The target is a Fur family transcriptional regulator from Azovibrio restrictus.

Target sequence: MPRLNDDTLHIRLQRLYQAGLRPTLQRLSVLGVLETLGQDSFSVEQLFQTLRQHQQPISLTTVYRVLHDFETAGFLTRQWMDGNRASYLYHPWHMPRLILRLVCRCCGRQELVDDPELLERLRQQAAHLGMETTGATLYGQCRHCNAATKEEVLKRA

Starting minibinder sequence: SDAAELKLRRFKEDMERFAEWMAEFAEEIEEEEKDGDDDDDREEQLELFKHLLKFYGRQAYQFYQFIRRYRRNQ

The two are predicted to dock like this:
């Protein structure tokens, strides 16, 4: 499941959510490929070939439908640079500047904090200290690992 | 206050959208079951549903935390 086995899945889910587009496997696949292309223009053929190379078999009809939805949402702009053939310019999406992740030191479980008031306060405090920040990570211990640690301590006490 | 009511309205709209998407997923799973063609595709759809459940669960939990803070300030 390559399209679901990626540390950036939550970013793609967030973008689709904010655009009001239901996350489907096809939309996630196309969006994932577009993110590897960056800001360069691309043709439908290039996109289709890349999807096939990643073993994500999406019909050409579905690709056109997804691109239409993404154009309407503002993810890309259609260009008529080659006469009858269409090309597109992809507009990368950047999460709000500050992203806060919680990471369990013991098992590596990650959670994304989506609390705009908290994130703005963190940004303001960093700015007061003279730091421009693009993200933050809090390390801790998740509930499951904490229970295991308490059990282990009790056995050794 | 006006801020609390706006967040409640946005949360309601988000949950309505999520319920709509859940119904669509249920229809897709039902159609694949009748075809019997793509067990791997069904597995991937269920995995996607799990990720969506986690994503919307986080939204709901953050709203719960917002309500707790709002009630303390009353």
């Amino acid at each position: 499941m390559p399209r679901l086995n990626d540390d950036t899945l939550h970013i793609r889910l967030q973008r689709l959510y904010q655009a009001g587009l239901r996350p489907t496997l096809q939309r996630l696949s196309v969006l994932g490929v577009l993110e590897t292309l960056g800001q360069d223009s691309f043709s439908v053929e290039q996109l289709f070939q890349t999807l096939r190379q990643h073993q994500q078999p999406i019909s050409l009809t579905t690709v056109y439908r997804v691109l239409h939805d993404f154009e309407t949402a503002g993810f890309l702009t259609r260009q008529w640079m080659d006469g009858n053939r269409a090309s597109y310019l992809y507009h990368p999406w950047h999460m709000p500047r500050l992203i806060l992740r919680l990471v369990c030191r013991c098992c590596g479980r990650q959670e994304l904090v989506d609390d705009p008031e908290l994130l703005e306060r963190l940004r303001q405090q960093a700015a007061h200290l003279g730091m421009e920040t693009t993200g933050a990570t809090l390390y801790g211990q998740c509930r499951h690992c904490n229970a295991a640690t308490k059990e282990e301590v009790l056995k050794r006490a | 206050s006006d801020a609390a009511e706006l967040k409640l309205r946005r949360f309601k709209e988000d949950m309505e959208r999520f319920a709509e998407w859940m119904a669509e997923f249920a229809e897709e799973i039902e159609e694949e079951e009748k075809d019997g063609d793509d067990d791997d595709d069904r597995e991937e759809q269920l995995e996607l549903f799990k990720h969506l459940l986690k994503f919307y669960g986080r939204q709901a939990y953050q709203f719960y935390q917002f309500i707790r803070r709002y009630r303390r300030n009353q």

All structures and binding effects described here were computed, and none was measured.

The first design carried Glu44→Tyr in the binder's second helix, and predicted binding was weaker. Neither it nor the starting sequence had a reliable pose on the target, so no contact could explain the difference. The starting sequence remained the working design.

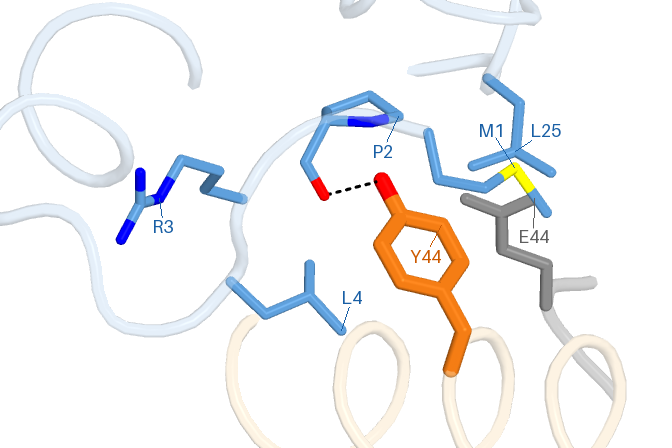
Glu44→Tyr near target Met1, Pro2, Arg3, Leu4 and Leu25, with the old side chain in gray, the new one in orange and target residues in blue. Each close-up shows one of several predicted models, with close polar atoms joined by dashes; some don't hold up in repeat predictions, and the text doesn't count them.

Phe11→Met, in the first helix, was predicted to be advantageous and was carried forward. The complex now had a pose that could be interpreted, although Met11 made no consistent contact with the target. The flexible methionine may have helped indirectly, through the binder's own packing.

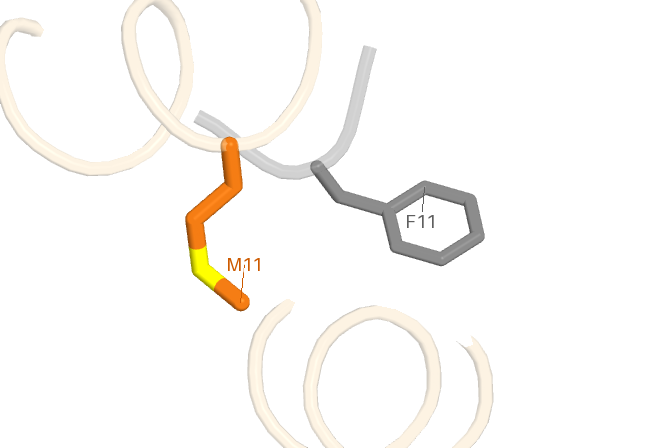
Phe11→Met, with no target residue near enough to draw.

Glu43→Met, in the second helix, left predicted binding about the same. Neither side chain engaged the target consistently, which may be why removing the charge mattered so little. The working design kept Glu43.

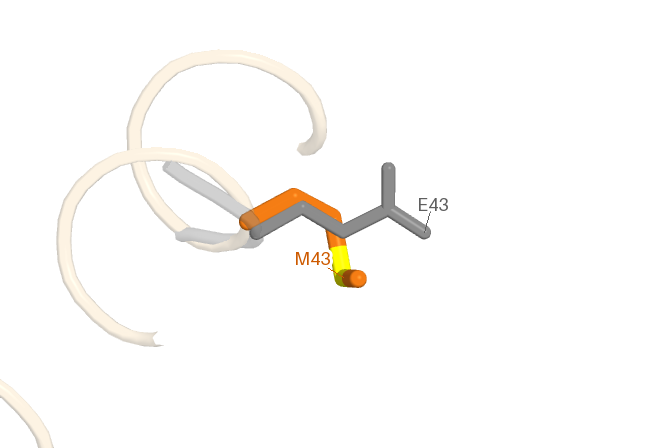
Glu43→Met, with the old binder laid onto the new pose and no target residue close enough to show.

Asp14→Phe, in the first helix, was predicted to be damaging and was dropped. The aspartate had rested against target Tyr17 and hydrogen-bonded to it, whereas the mutant could not be placed reliably. Phenylalanine cannot make that bond, and its rigid ring may also have been too bulky for the spot.

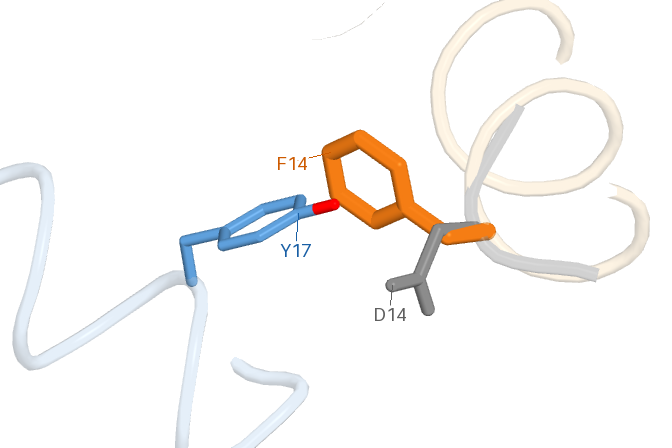
Asp14→Phe beside target Tyr17, with the variant laid onto the earlier pose.

With Ile67→Lys, in the second helix, predicted binding became much stronger, and this became the working design. Neither residue touched the target consistently. Elsewhere, binder Phe18 gained packing against target Pro23 and binder Gln59 gained a hydrogen bond to target Gln14, while binder Asp14 lost its bond to target Tyr17. Lysine might favor a better arrangement of the helices, but the contacts did not reveal how it acted.

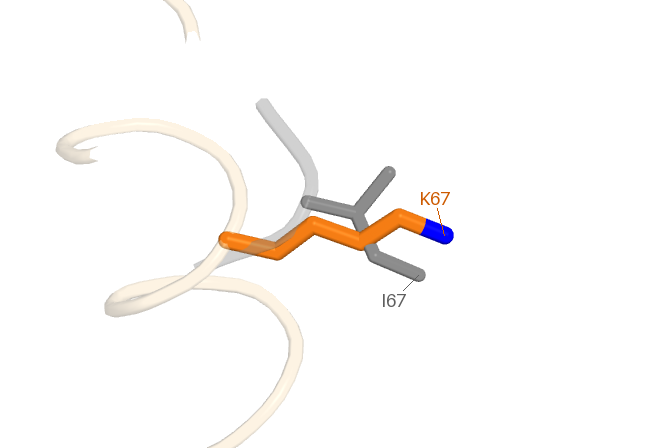
Ile67→Lys, with no target residue within drawing range.

Glu44→Ala was predicted to be tolerated, with no real gain. The binder's glutamate had formed a salt bridge with target Arg3 and packed against Met1 and Leu25, while alanine only grazed target Leu4 and Leu25. The salt bridge therefore seemed dispensable, though the working design retained Glu44.

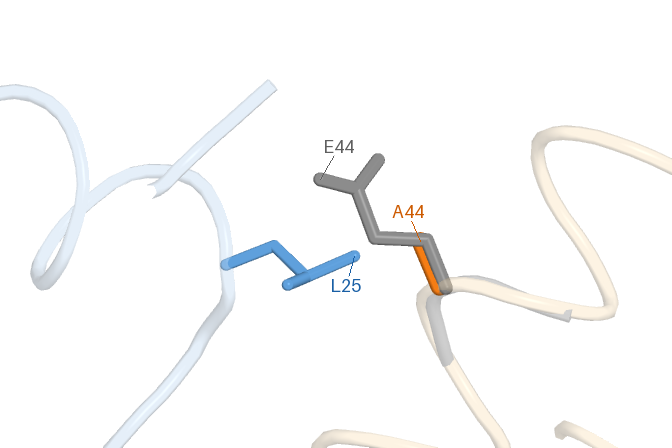
Glu44→Ala near target Leu25, with the old binder laid onto the new pose.

Leu52→Trp, in the second helix, made little difference to predicted binding. Leucine had sat against target Pro23, but tryptophan lay against Tyr17 in a shifted pose. Binder Glu24 picked up packing on target Arg22, and binder Leu48 on Pro23. Meanwhile, binder Asp14 and Phe18 lost their packing on Tyr17, and Phe18 also left Pro23. The gains and losses apparently balanced, and the mutation was not adopted.

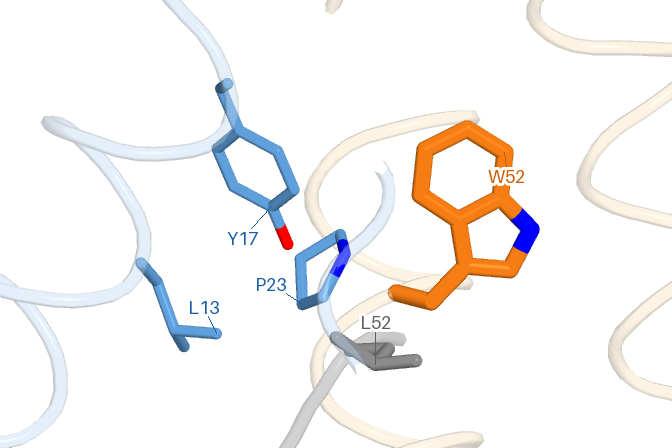
Leu52→Trp among target Leu13, Tyr17 and Pro23.

Predicted binding was much weaker with Arg17→Gln in the first helix, so the arginine stayed. It had only brushed target Tyr17 and Gly20, and glutamine made no lasting contact. Binder Trp21 gained packing on target Tyr17, while binder Phe18 lost Pro23. Such faint direct contacts did not account for so large a drop, which may have reflected a change in how the helix was seated.

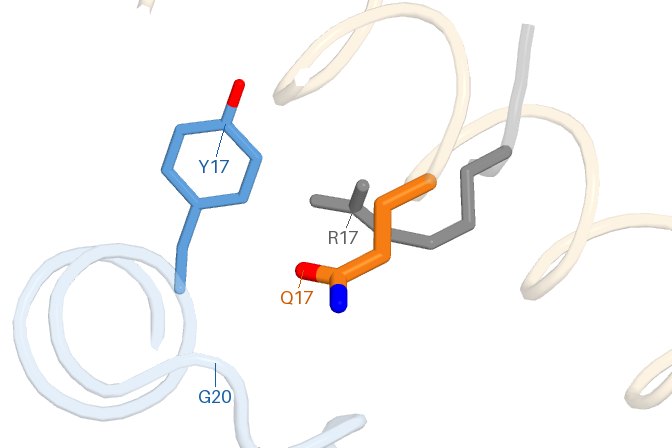
Arg17→Gln near target Tyr17 and Gly20.

The next design combined Phe18→Leu and Glu24→Leu in the first helix with Phe55→Trp in the second, and was predicted to be severely damaging. In the working design, Phe18 had packed on target Tyr17 and Pro23, Glu24 had paired with target Arg22, and Phe55 had covered target Leu13, Gln14 and Tyr17. The mutant had no dependable pose and was discarded. It altered two aromatic contacts and removed a salt bridge at once, so no single mutation could be blamed.

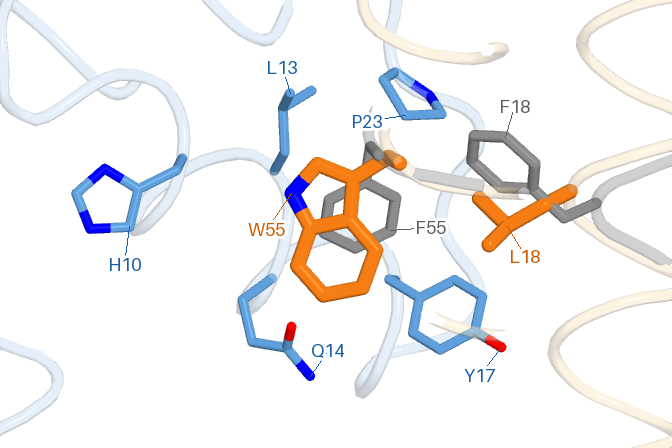
Phe55→Trp and Phe18→Leu laid onto the earlier pose, with target His10, Leu13, Gln14, Tyr17 and Pro23.

Glu44→Gly, Leu52→Ile and Phe55→Ile, made together in the second helix, weakened predicted binding greatly and were not kept. These positions had contacted the target's N-terminus and Leu25, its Pro23, and its Leu13–Gln14–Tyr17 patch, respectively. No reliable pose remained. Glycine destabilizes helices, and β-branched isoleucine fills space differently from leucine or phenylalanine, so both the helix and its fit may have suffered.

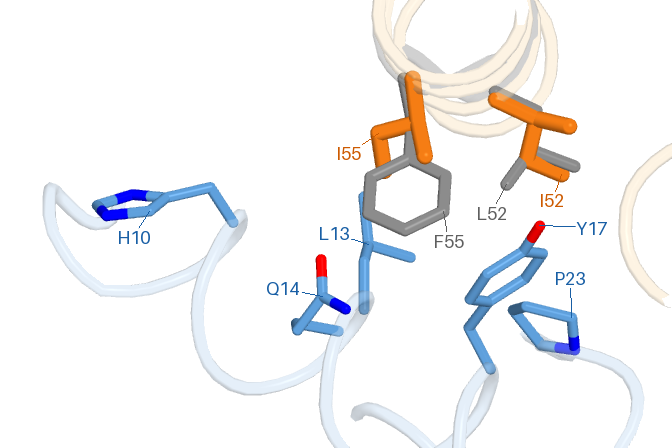
Phe55→Ile and Leu52→Ile laid onto the earlier pose, with target His10, Leu13, Gln14, Tyr17 and Pro23.

Glu24→Phe on its own was predicted to be highly damaging. It removed the binder's carboxylate partner for target Arg22, and the model could no longer settle on a pose. An aromatic ring can stack on arginine but cannot balance its charge, which suggested that this position needed the salt bridge. The working design kept Glu24.

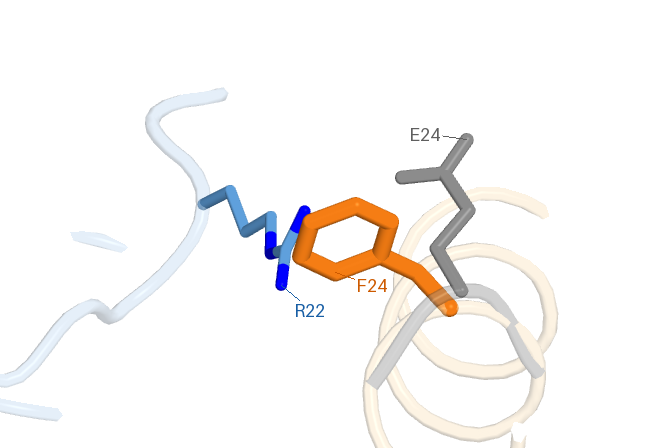
Glu24→Phe beside target Arg22, with the variant laid onto the earlier pose.

A design with Asp14→Leu, Phe25→Leu and Leu52→Trp gave stronger predicted binding, and all three were carried forward. In the first helix, Leu14 packed on target Tyr17, as aspartate had, and also reached Gln18. Binder Leu25 barely reached target Arg22, against which phenylalanine had packed. Trp52 extended its position's contact from target Pro23 to Arg22 and hydrogen-bonded to the Pro23 backbone, something a leucine side chain cannot do. Binder Gln45 and Leu48 lost packing on target Leu25 and Thr24, respectively.

Tryptophan alone had brought no gain, so the smaller residue at binder position 25 may have made room for it beside Arg22, although that pairing was not tested separately. Leucine's acceptance at position 14 also suggested that the earlier trouble with phenylalanine involved shape or context more than lost polarity.

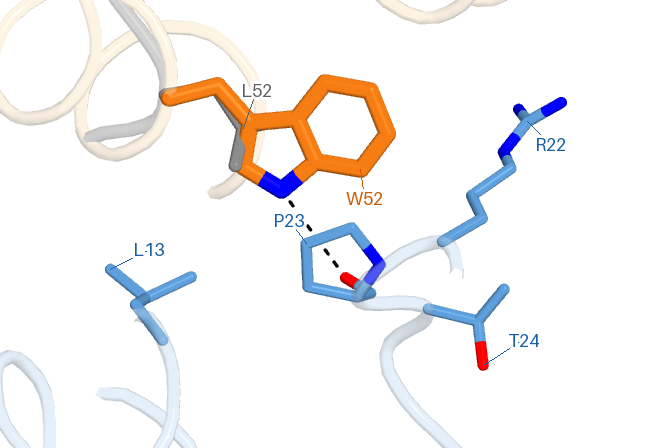
Leu52→Trp among target Leu13, Arg22, Pro23 and Thr24, with the old binder laid onto the new pose.

Met15→Leu, in the first helix, was predicted to be neutral and was not taken up. Both residues hydrogen-bonded to target Tyr17 through the binder's backbone, an interaction that a swap between similar hydrophobic side chains could readily preserve.

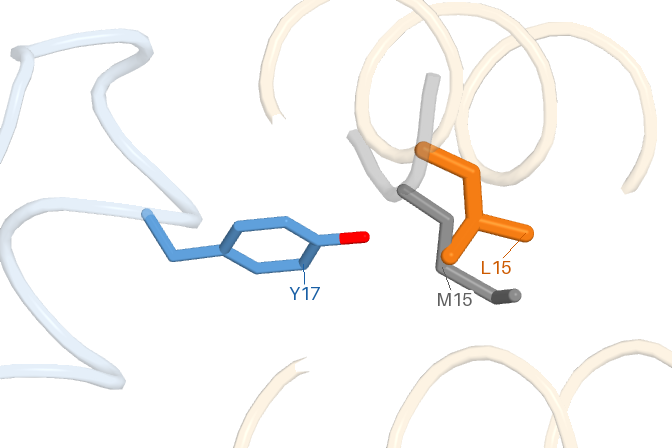
Met15→Leu next to target Tyr17.

Glu47→Asp, in the second helix, was also predicted to be tolerated. The shorter acid still packed on target Leu4, and binder Arg58 gained packing and a hydrogen bond with target His10. These additions brought no clear benefit, so Glu47 stayed.

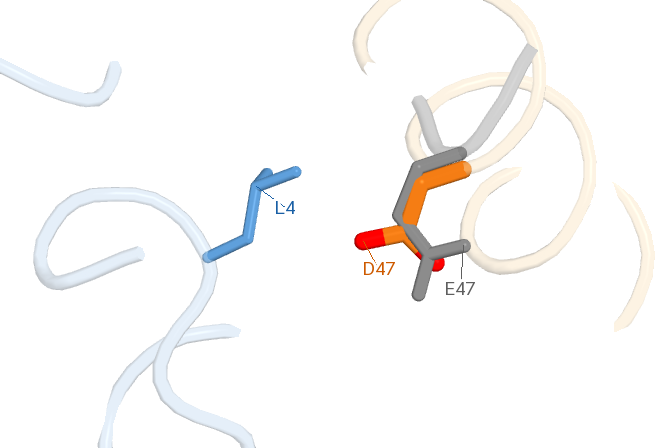
Glu47→Asp next to target Leu4.

Predicted binding was essentially unchanged by Gln62→Lys in the second helix. Glutamine had made no regular contact, whereas lysine hydrogen-bonded to target Gln14, and binder His51 gained a bond to the backbone of target Leu4. Exposed hydrogen bonds compete with water, which may explain their small return. The mutation was left out.

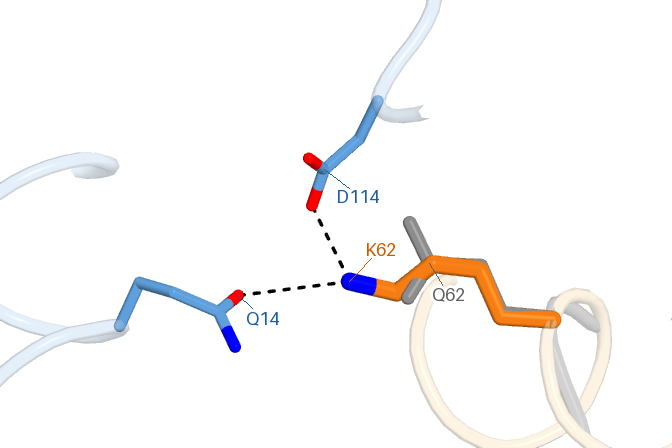
Gln62→Lys with target Gln14 and Asp114, the old binder laid onto the new pose.

Arg17→Gln was tried again in the updated working design, and this time it was predicted to be tolerated. Either residue only skimmed target Gly20, and arginine was retained. The contrast with the earlier steep drop suggested that the interface with Leu14, Leu25 and Trp52 was less sensitive to this peripheral position.

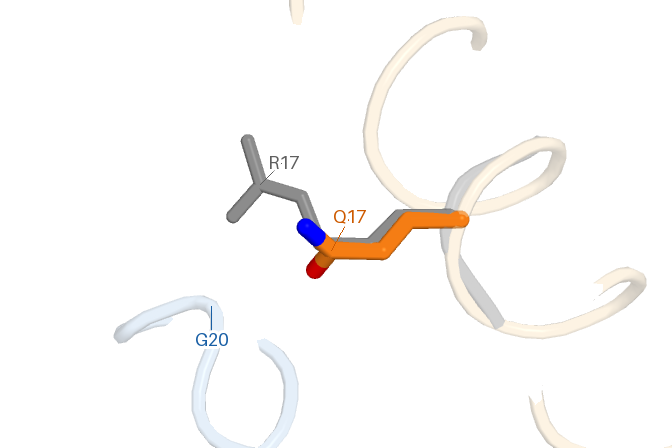
Arg17→Gln near target Gly20.

Glu47→Ser made predicted binding much weaker and was rejected. Glutamate had packed on target Leu4, and with serine there was no trustworthy pose. Since aspartate had been tolerated, the position may need a negative charge or more bulk than serine offers, though the Leu4 contact alone did not distinguish these explanations.

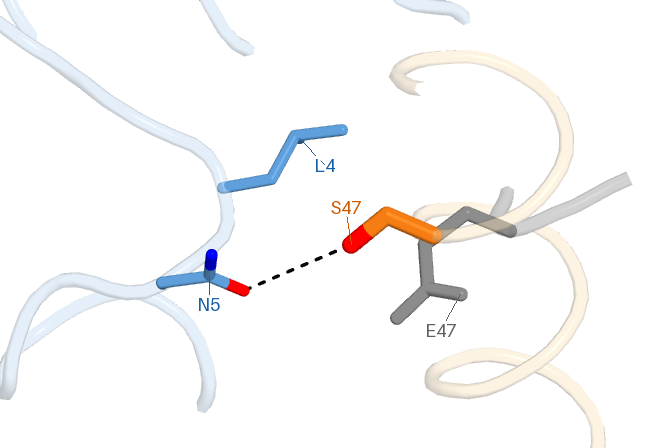
Glu47→Ser laid out with target Leu4 and Asn5.

The best design overall carried Phe11→Met, Asp14→Leu, Phe25→Leu, Leu52→Trp and Ile67→Lys. Its predicted binding was much stronger than the starting sequence's, and its interface was modelled with confidence.

Final sequence: SDAAELKLRRMKELMERFAEWMAELAEEIEEEEKDGDDDDDREEQLELFKHWLKFYGRQAYQFYQFKRRYRRNQ

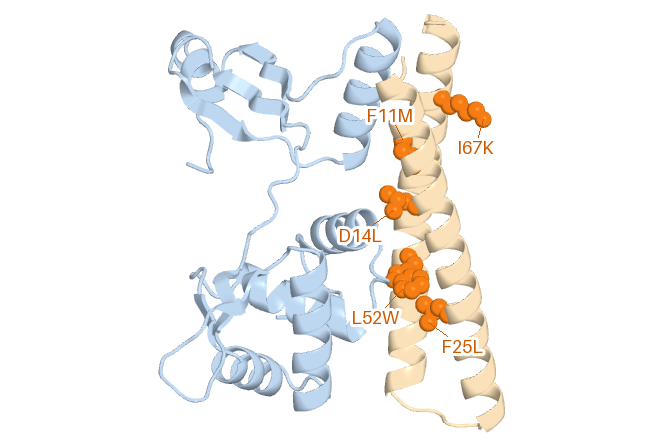
The final complex, with the target in pale blue, the binder in pale orange and the side chains that differ from the start as orange spheres.

The predictions favored a binder that covers the target's helix around Tyr17 and the following Gly20–Pro23 loop with hydrophobic side chains. On the binder, Leu14, Phe18 and Phe55 surrounded target Tyr17, while Trp21 and Trp52 lay against the loop, with Trp52 also bonding to its backbone. Binder Glu24 and Glu28 paired with target Arg22, and binder Arg10 and Gln59 added hydrogen bonds to the target's Gln18 backbone and to its Gln14, respectively. Toward the target's N-terminus, binder Glu47 and His51 rested on Leu4, and nearby binder Leu48 packed on target Leu25. Several of these residues were never mutated, so their roles rest on the modelled structure alone.

The preferred choices were glutamate at binder position 24, either acid at 47, and tryptophan at 52 together with leucines at 14 and 25. Methionine at 11 and lysine at 67 were favored despite making no consistent target contact. The predictions argued against phenylalanine at 14 or 24, serine at 47, and both combinations that replaced Phe55, while extra hydrogen bonds at the rim offered little.